Engineer: The target is a UspA domain protein from Paraburkholderia.

Target sequence: MYPRIMVAIDGSDTSKLALDEAIRIAKAGPSNVLAVLVFESEAEVVGYGGLVIPNSQVEELRATALSILGEAKETLDQNGVAGGGELIEKPSEKIDIATLLQQQAERWEANLVVLGTHGRRGLQRMVIGSVAESFVRQSNCPVLLVRGKG

Starting minibinder: MTRREQALAAARELGFSPAQLERSEFLDEPERNENGQLIRYLALPDEDDPDIIYYVRVVFPGDDDEDDQ

The two are predicted to dock like this:
């Protein structure tokens, strides 16, 4: 079985499906589920000359990220699944989200990583989002991808 | 054990039902990771919602690919 299941969340419907699948697998247990959200504390708007986001907006974005993570932790608790949440603040360096997720999976020794993805219509071809694509290229552990409505 | 049997074993370990396993299909094109290992995705349908699809990534161990056999 999978004693340590990591799931990446971002508040999207697809990430909620990924969390639901992590929970389903964990109930075959015992398993711990770590919900991970990567927060970007500062963003530049390409095409606007590097506009700096005001501190009040950064605080609001952080509060939203923490709320999403809190909902995930509540969902784990409501389903009787052991686990928690981890907020990873993306540094100002050019480290992409997939690298941060891979580092967290390694640090926590995840046995399974569950990610949401976007796919083309039908079963013949899957279009992976850039984060999921980069992660699966780097990762050696089992990966489960969940595609919902596009 | 064939690659399909290995992939089905992985999906069964993840708790997919016999009906989902029976309707599963490999995606058309194999891939390779950064280590050169062969990768396939086994696609499985959701039992209730036709818009939900699961992809189990399977990394095949092995020295060299036995494509000809």
């Amino acid at each position: 079985m999978y004693p340590r299941i990591m799931v990446a969340i971002d508040g999207s419907d697809t990430s909620k499906l990924a969390l639901d699948e992590a929970i389903r697998i964990a109930k075959a247990g015992p398993s711990n589920v770590l919900a991970v959200l990567v927060f970007e504390s500062e963003a530049e708007v390409v095409g606007y000359g590097g506009l700096v986001i005001p501190n009040s907006q950064v605080e609001e974005l952080r509060a939203t990220a923490l709320s999403i993570l809190g909902e995930a932790k509540e969902t784990l608790d409501q389903n009787g699944v052991a686990g928690g949440g981890e907020l990873i603040e993306k540094p100002s360096e050019k480290i992409d989200i997939a690298t941060l997720l891979q580092q967290q999976a390694e640090r926590w020794e995840a046995n399974l990583v569950v990610l949401g993805t976007h796919g083309r219509r039908g079963l013949q071809r899957m279009v992976i989002g850039s984060v999921a694509e980069s992660f699966v290229r780097q990762s050696n552990c089992p990966v489960l991808l969940v595609r919902g409505k596009g | 054990m064939t690659r399909r049997e290995q992939a089905l074993a992985a999906a069964r370990e993840l708790g997919f039902s016999p009906a989902q396993l029976e309707r599963s299909e490999f995606l058309d094109e194999p891939e390779r990771n950064e280590n050169g290992q062969l990768i396939r995705y086994l696609a499985l349908p959701d039992e209730d919602d036709p818009d939900i699809i699961y992809y189990v990534r399977v990394v095949f161990p092995g020295d060299d690919d036995e494509d000809d056999q």

Analyst: All structures and binding outcomes here are computed, not measured.

Engineer: What do E13->D, Y55->D and V59->P do to the binder?

Analyst: The variant scores above the start and becomes the best design so far. In the first helix, D13 adds a hydrogen bond to target Y2. In the second strand, D55 keeps the backbone bond to target L145 but gives up packing against M126 and R147, while P59 newly meets target N140 and C141. Binder E31 and N33 also engage target R137. No single substitution can take the credit.

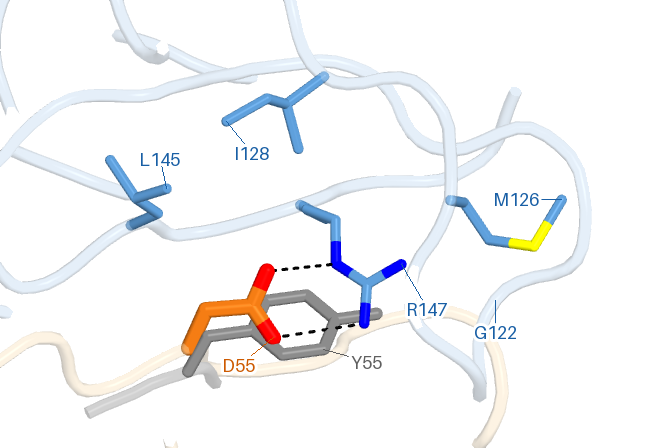
Y55->D, with the old side chain gray, the new one orange, and target residues including M126, L145 and R147 blue. The close-ups each come from a single predicted structure, whose polar contacts are dashed; the text counts only contacts that most of the models share.

Engineer: From there, what about L14->E in the first helix and F16->Q in the following loop?

Analyst: That pair scores far below the best design so far, with no reliable placement on the target. Binder L14 had rested against target Y2 and L112, and binder F16 against target L144. Polar replacements probably suit these greasy surfaces poorly.

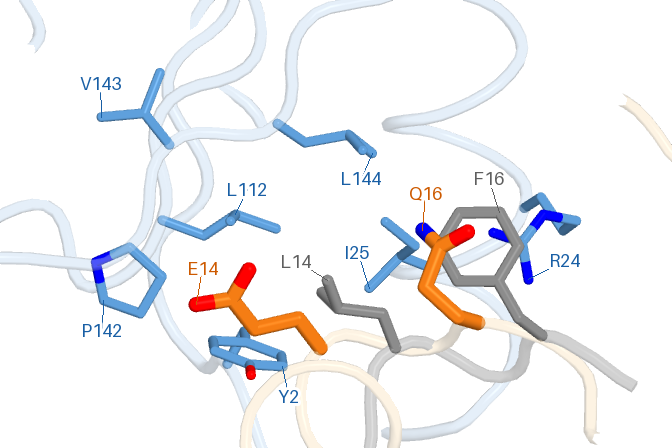
L14->E and F16->Q overlaid on the earlier pose, near target Y2, L112 and L144.

Engineer: And Q37->N in a loop, with I53->F in the second strand?

Analyst: They score about level, so neither is kept. N37 hydrogen-bonds to target N140, which glutamine only grazed. F53 retains the backbone bond to target R147 and reaches R121, G122 and L123 as well, while binder V58 leaves target P142. The added contacts bring no net benefit.

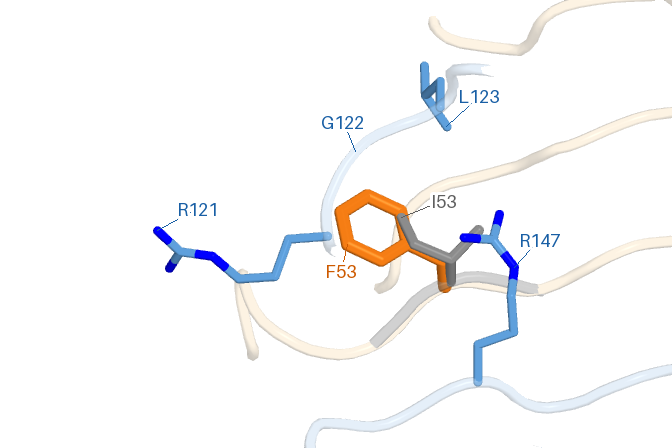
I53->F beside target R121, G122, L123 and R147.

Engineer: How do L14->F, N35->T and D51->Q fare?

Analyst: They score far below the best design so far, and no convincing complex emerges. Besides enlarging binder L14, they alter two loop residues: N35, which hydrogen-bonded to target N140, and D51, which formed a salt bridge with target K149. Crowding or the lost charge could matter, but the effects cannot be separated.

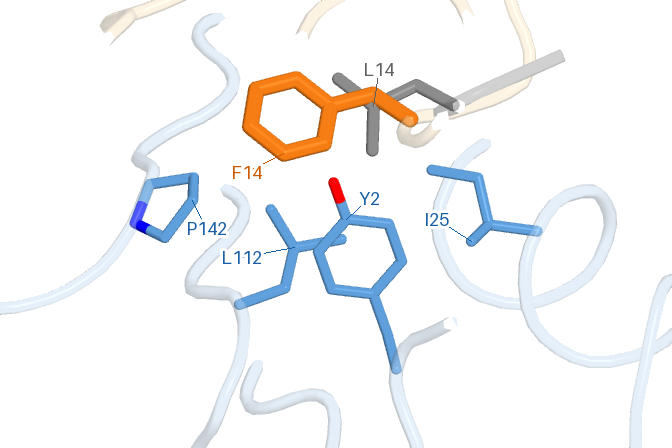
L14->F superimposed on the earlier pose, with target Y2, I25, L112 and P142.

Engineer: Suppose the substitutions are E25->R, E31->D and D55->L.

Analyst: The result scores below the best design so far. L55 adds hydrophobic contact with target M126 and I128. In the binder's loops, however, R25 loses the hydrogen bond to target Q124, and the shorter D31 loses the salt bridge to target R137. Binder N33 and E34 also shed hydrogen bonds to the target backbone. These losses may outweigh the new packing.

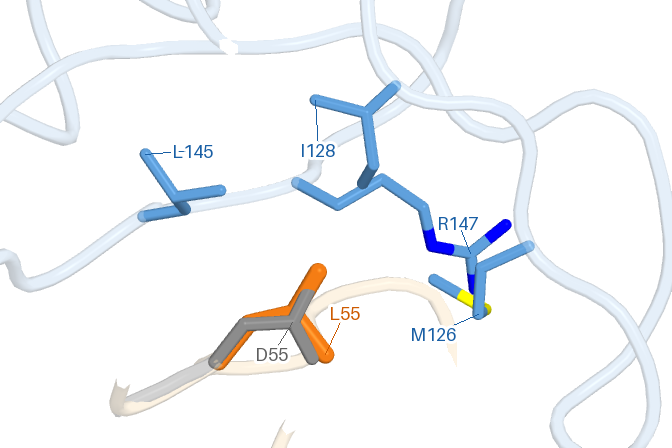
D55->L among target M126, I128, L145 and R147.

Engineer: What happens with N35->Y, plus Y41->D in the first strand?

Analyst: This variant scores far below the best design so far, and its position on the target is uncertain. It removes the amide that bonded to target N140 and the ring that lay against target R125. Either loss could be responsible, as could the new bulk or charge.

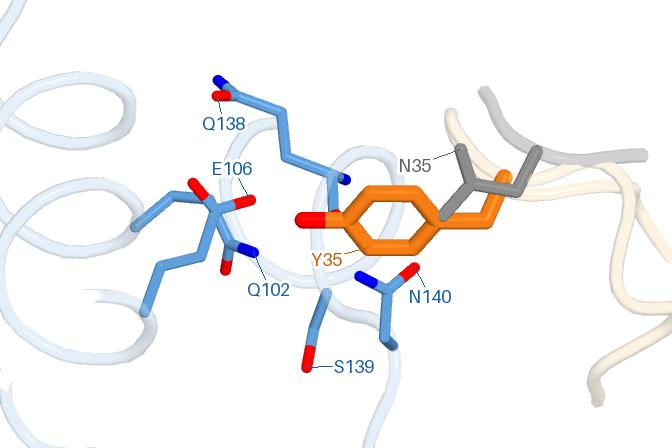
N35->Y placed on the earlier pose, near target Q138, S139 and N140.

Engineer: What about L14->N, E25->S and D55->E?

Analyst: Together they score far below the best design so far, without a dependable pose. E55 keeps its charge, and serine may be too short to reach target Q124. Asparagine is close to leucine in size but polar, so it plausibly fits poorly against target Y2 and L112.

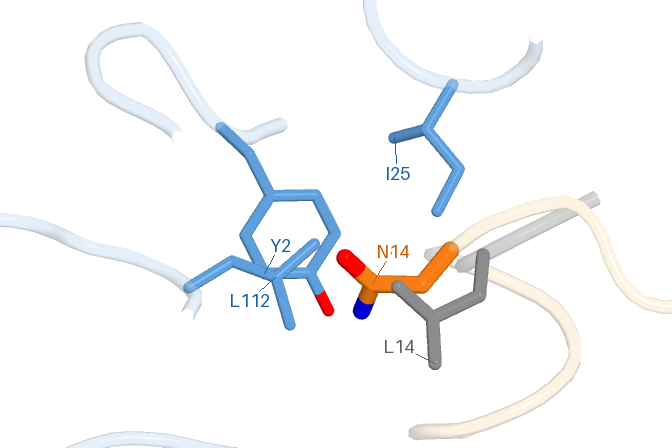
L14->N overlaid on the earlier pose, beside target Y2, I25 and L112.

Engineer: And F16->Q with E25->Q?

Analyst: Again the variant scores far below the best design so far and cannot be placed reliably. Q25 could in principle still hydrogen-bond to target Q124, so suspicion falls on removing the ring that covered target L144, although that change is not isolated.

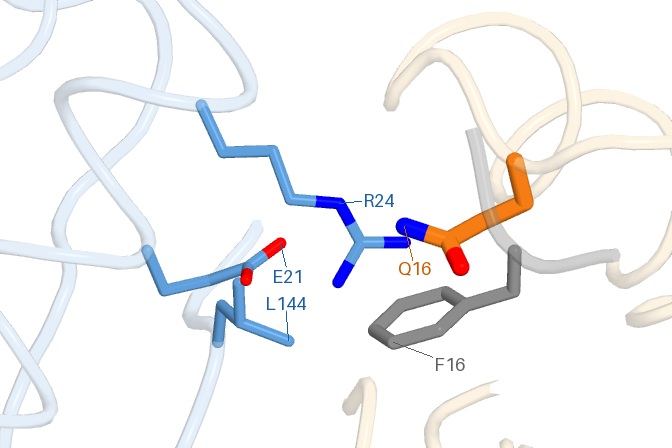
F16->Q with target E21, R24 and L144.

Engineer: How about D51->E, along with R57->F in the second strand?

Analyst: This pair scores above the best design so far, and both are carried forward. F57 preserves arginine's backbone bond to target V143 and its contact with V136, and now also lies against L145. An aromatic ring plausibly suits that hydrophobic patch better than a charged group. E51 trades its predecessor's salt bridge with target K149 for a backbone hydrogen bond. Either substitution may contribute.

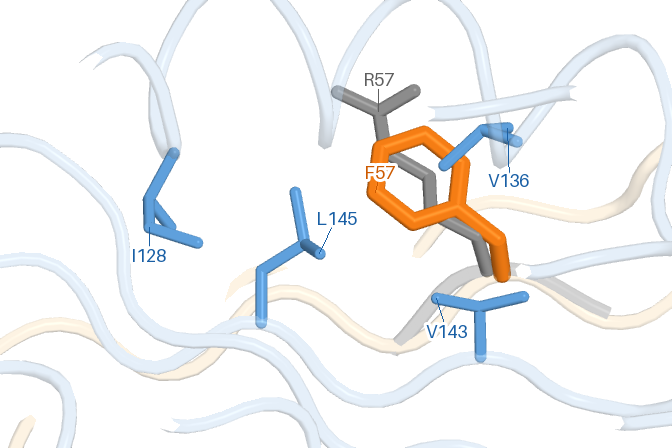
R57->F amid target I128, V136, V143 and L145.

Engineer: On that design, what do L14->D and F57->L give?

Analyst: A variant that scores far below it, with no trustworthy pose. L57 stays hydrophobic, though it offers target V136 and L145 less surface. The likelier problem is D14, which puts a charge where leucine met target Y2 and L112.

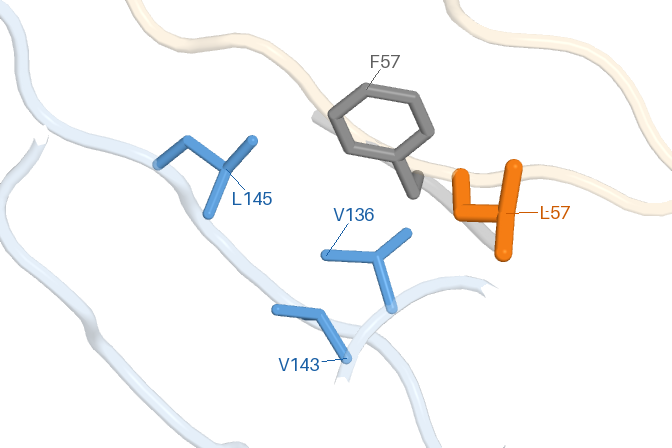
F57->L near target V136, V143 and L145.

Engineer: What of L14->K, Y41->Q and I53->F?

Analyst: They score far below the best design so far, leaving the complex poorly defined. F53 was tolerated earlier, and binder Y41 only brushes target R147 in the best design so far. That points tentatively to K14, suggesting that positive charge suits this spot no better than negative.

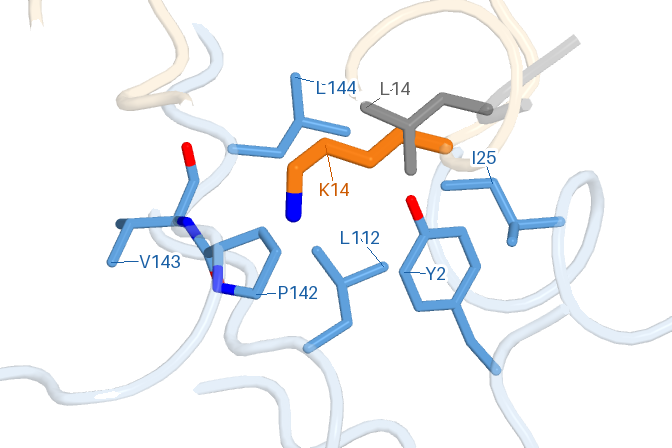
L14->K set onto the earlier pose, with target Y2, I25, L112 and L144.

Engineer: And L14->Y with the loop substitution E34->I?

Analyst: This one scores below the best design so far. Y14 keeps leucine's contacts and adds target I25 and L144. I34 holds the backbone bond to target R137 but shifts its packing from that residue to Q138. The contacts do not clearly explain the decline.

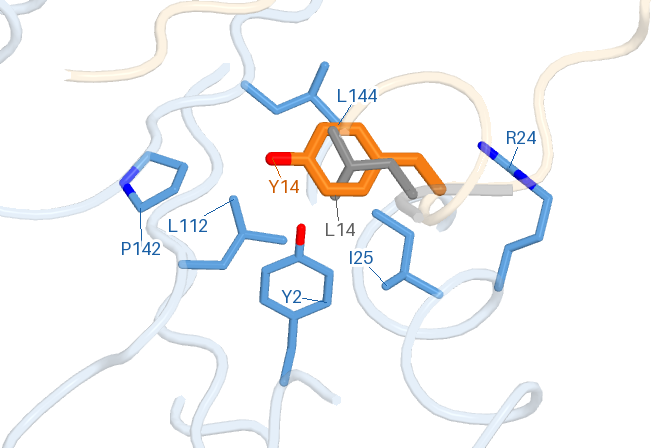
L14->Y surrounded by target Y2, R24, I25, L112 and L144.

Engineer: Where do N33->D and I53->Q land?

Analyst: About even with the best design so far, which stays. In the loop, D33 loses the hydrogen bond to target S139, and binder E34 lets go of target R137. Q53 stops packing against target R147 but keeps their backbone bond, which may matter more than the side chain here.

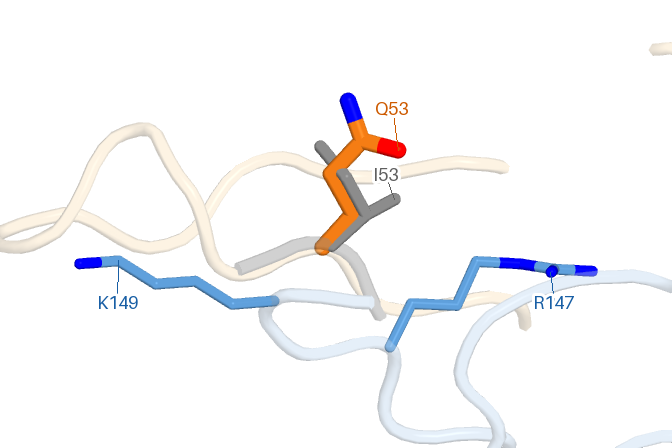
I53->Q next to target R147 and K149.

Engineer: What follows from E51->D, I53->Y and D55->P?

Analyst: The variant scores far below the best design so far, and the binder shifts. Proline has no backbone amide hydrogen to donate, and the bond from position 55 to target L145 disappears. So do those from binder positions 53 and 51 to target R147 and K149, as Y53 and D51 move toward target G122. Proline probably disrupts the pairing between binder and target strands.

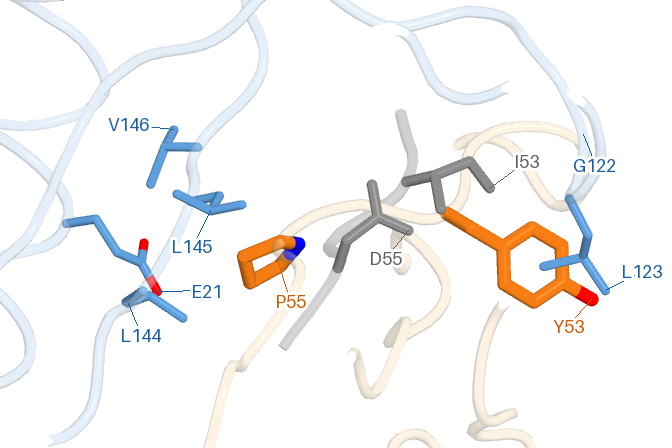
D55->P and I53->Y, with the old binder overlaid on the new pose, near target G122, L123, L144 and L145.

Engineer: How do the loop substitutions G15->Q and F16->E do?

Analyst: They score far below the best design so far, and no credible pose remains. Glutamate replaces the ring on target L144 with a charge, possibly repelled by nearby target E21. Binder G15 hardly contacted the target, but glycine may allow a turn that glutamine resists.

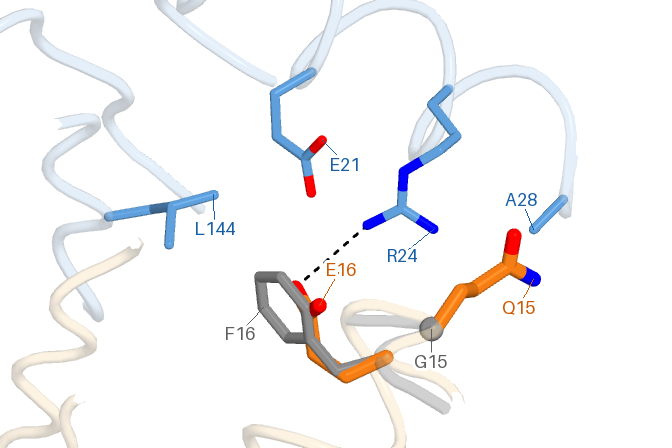
F16->E and G15->Q with target E21, R24, A28 and L144.

Engineer: What about S24->A and E31->L, both in loops?

Analyst: That variant scores above the best design so far and replaces it. Neither position has a lasting target contact before or after; the earlier salt bridge from binder E31 is already absent. An effect on the binder's own loop is possible, but the contacts offer no explanation.

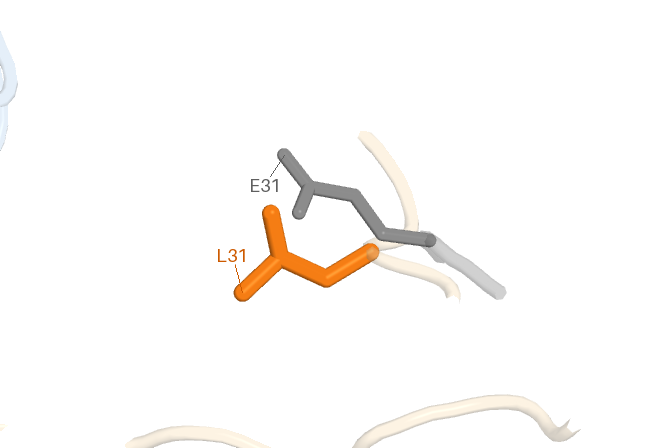
E31->L, with no target residue close enough to be drawn.

Engineer: And E22->A, Y54->F and D65->E?

Analyst: They score roughly the same as the best design so far and are not adopted. Binder positions 22, in the second helix, and 65, in a loop, make no lasting target contact. In the second strand, F54 loses the hydrogen bond to target E21 but still rests against E21, L144 and V146, suggesting that the ring matters more than its hydroxyl.

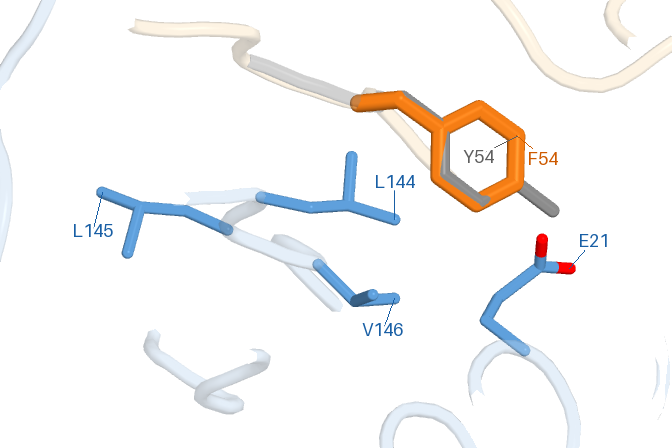
Y54->F beside target E21, L144, L145 and V146.

Engineer: Which design is best overall?

Analyst: The one carrying E13->D, S24->A, E31->L, D51->E, Y55->D, R57->F and V59->P. It scores far above the start, and its interface is predicted with confidence.

Final sequence: MTRREQALAAARDLGFSPAQLERAEFLDEPLRNENGQLIRYLALPDEDDPEIIYDVFVPFPGDDDEDDQ

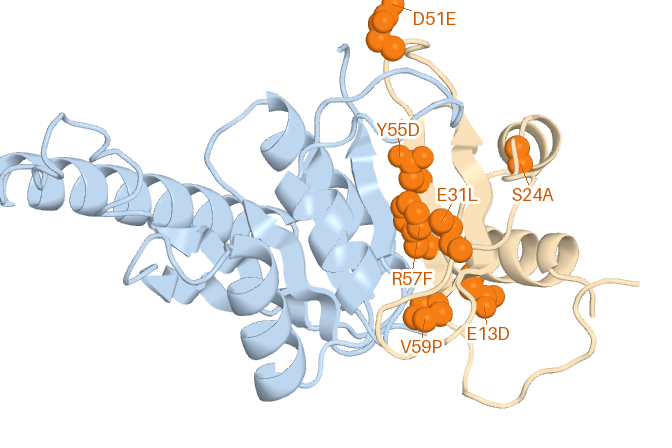
The final complex, with the target pale blue, the binder pale orange, and side chains that differ from the start as orange spheres.

Engineer: So what does this target want from a binder?

Analyst: The predictions favor a strand that pairs with the target's, with binder positions 53, 55 and 57 making backbone bonds to target R147, L145 and V143. Position 53 tolerates isoleucine, phenylalanine or glutamine. The favored combination has aspartate at 55, forming a salt bridge with target R147, phenylalanine at 57 against target V136 and L145, an aromatic ring at 54, and proline at 59 against target N140 and C141.

Beside the strand, they favor binder L14 against target Y2, I25 and L112, and binder F16 on target L144. The binder's polar loop of N33, E34 and N35 adds hydrogen bonds to target S139, R137 and N140, though not all appear essential.

They disfavor polar or charged residues at binder positions 14 and 16, larger rings at 14, and proline at 55. Since the substitutions come in groups, these preferences are inferences, and extra contacts alone do not ensure better predicted binding.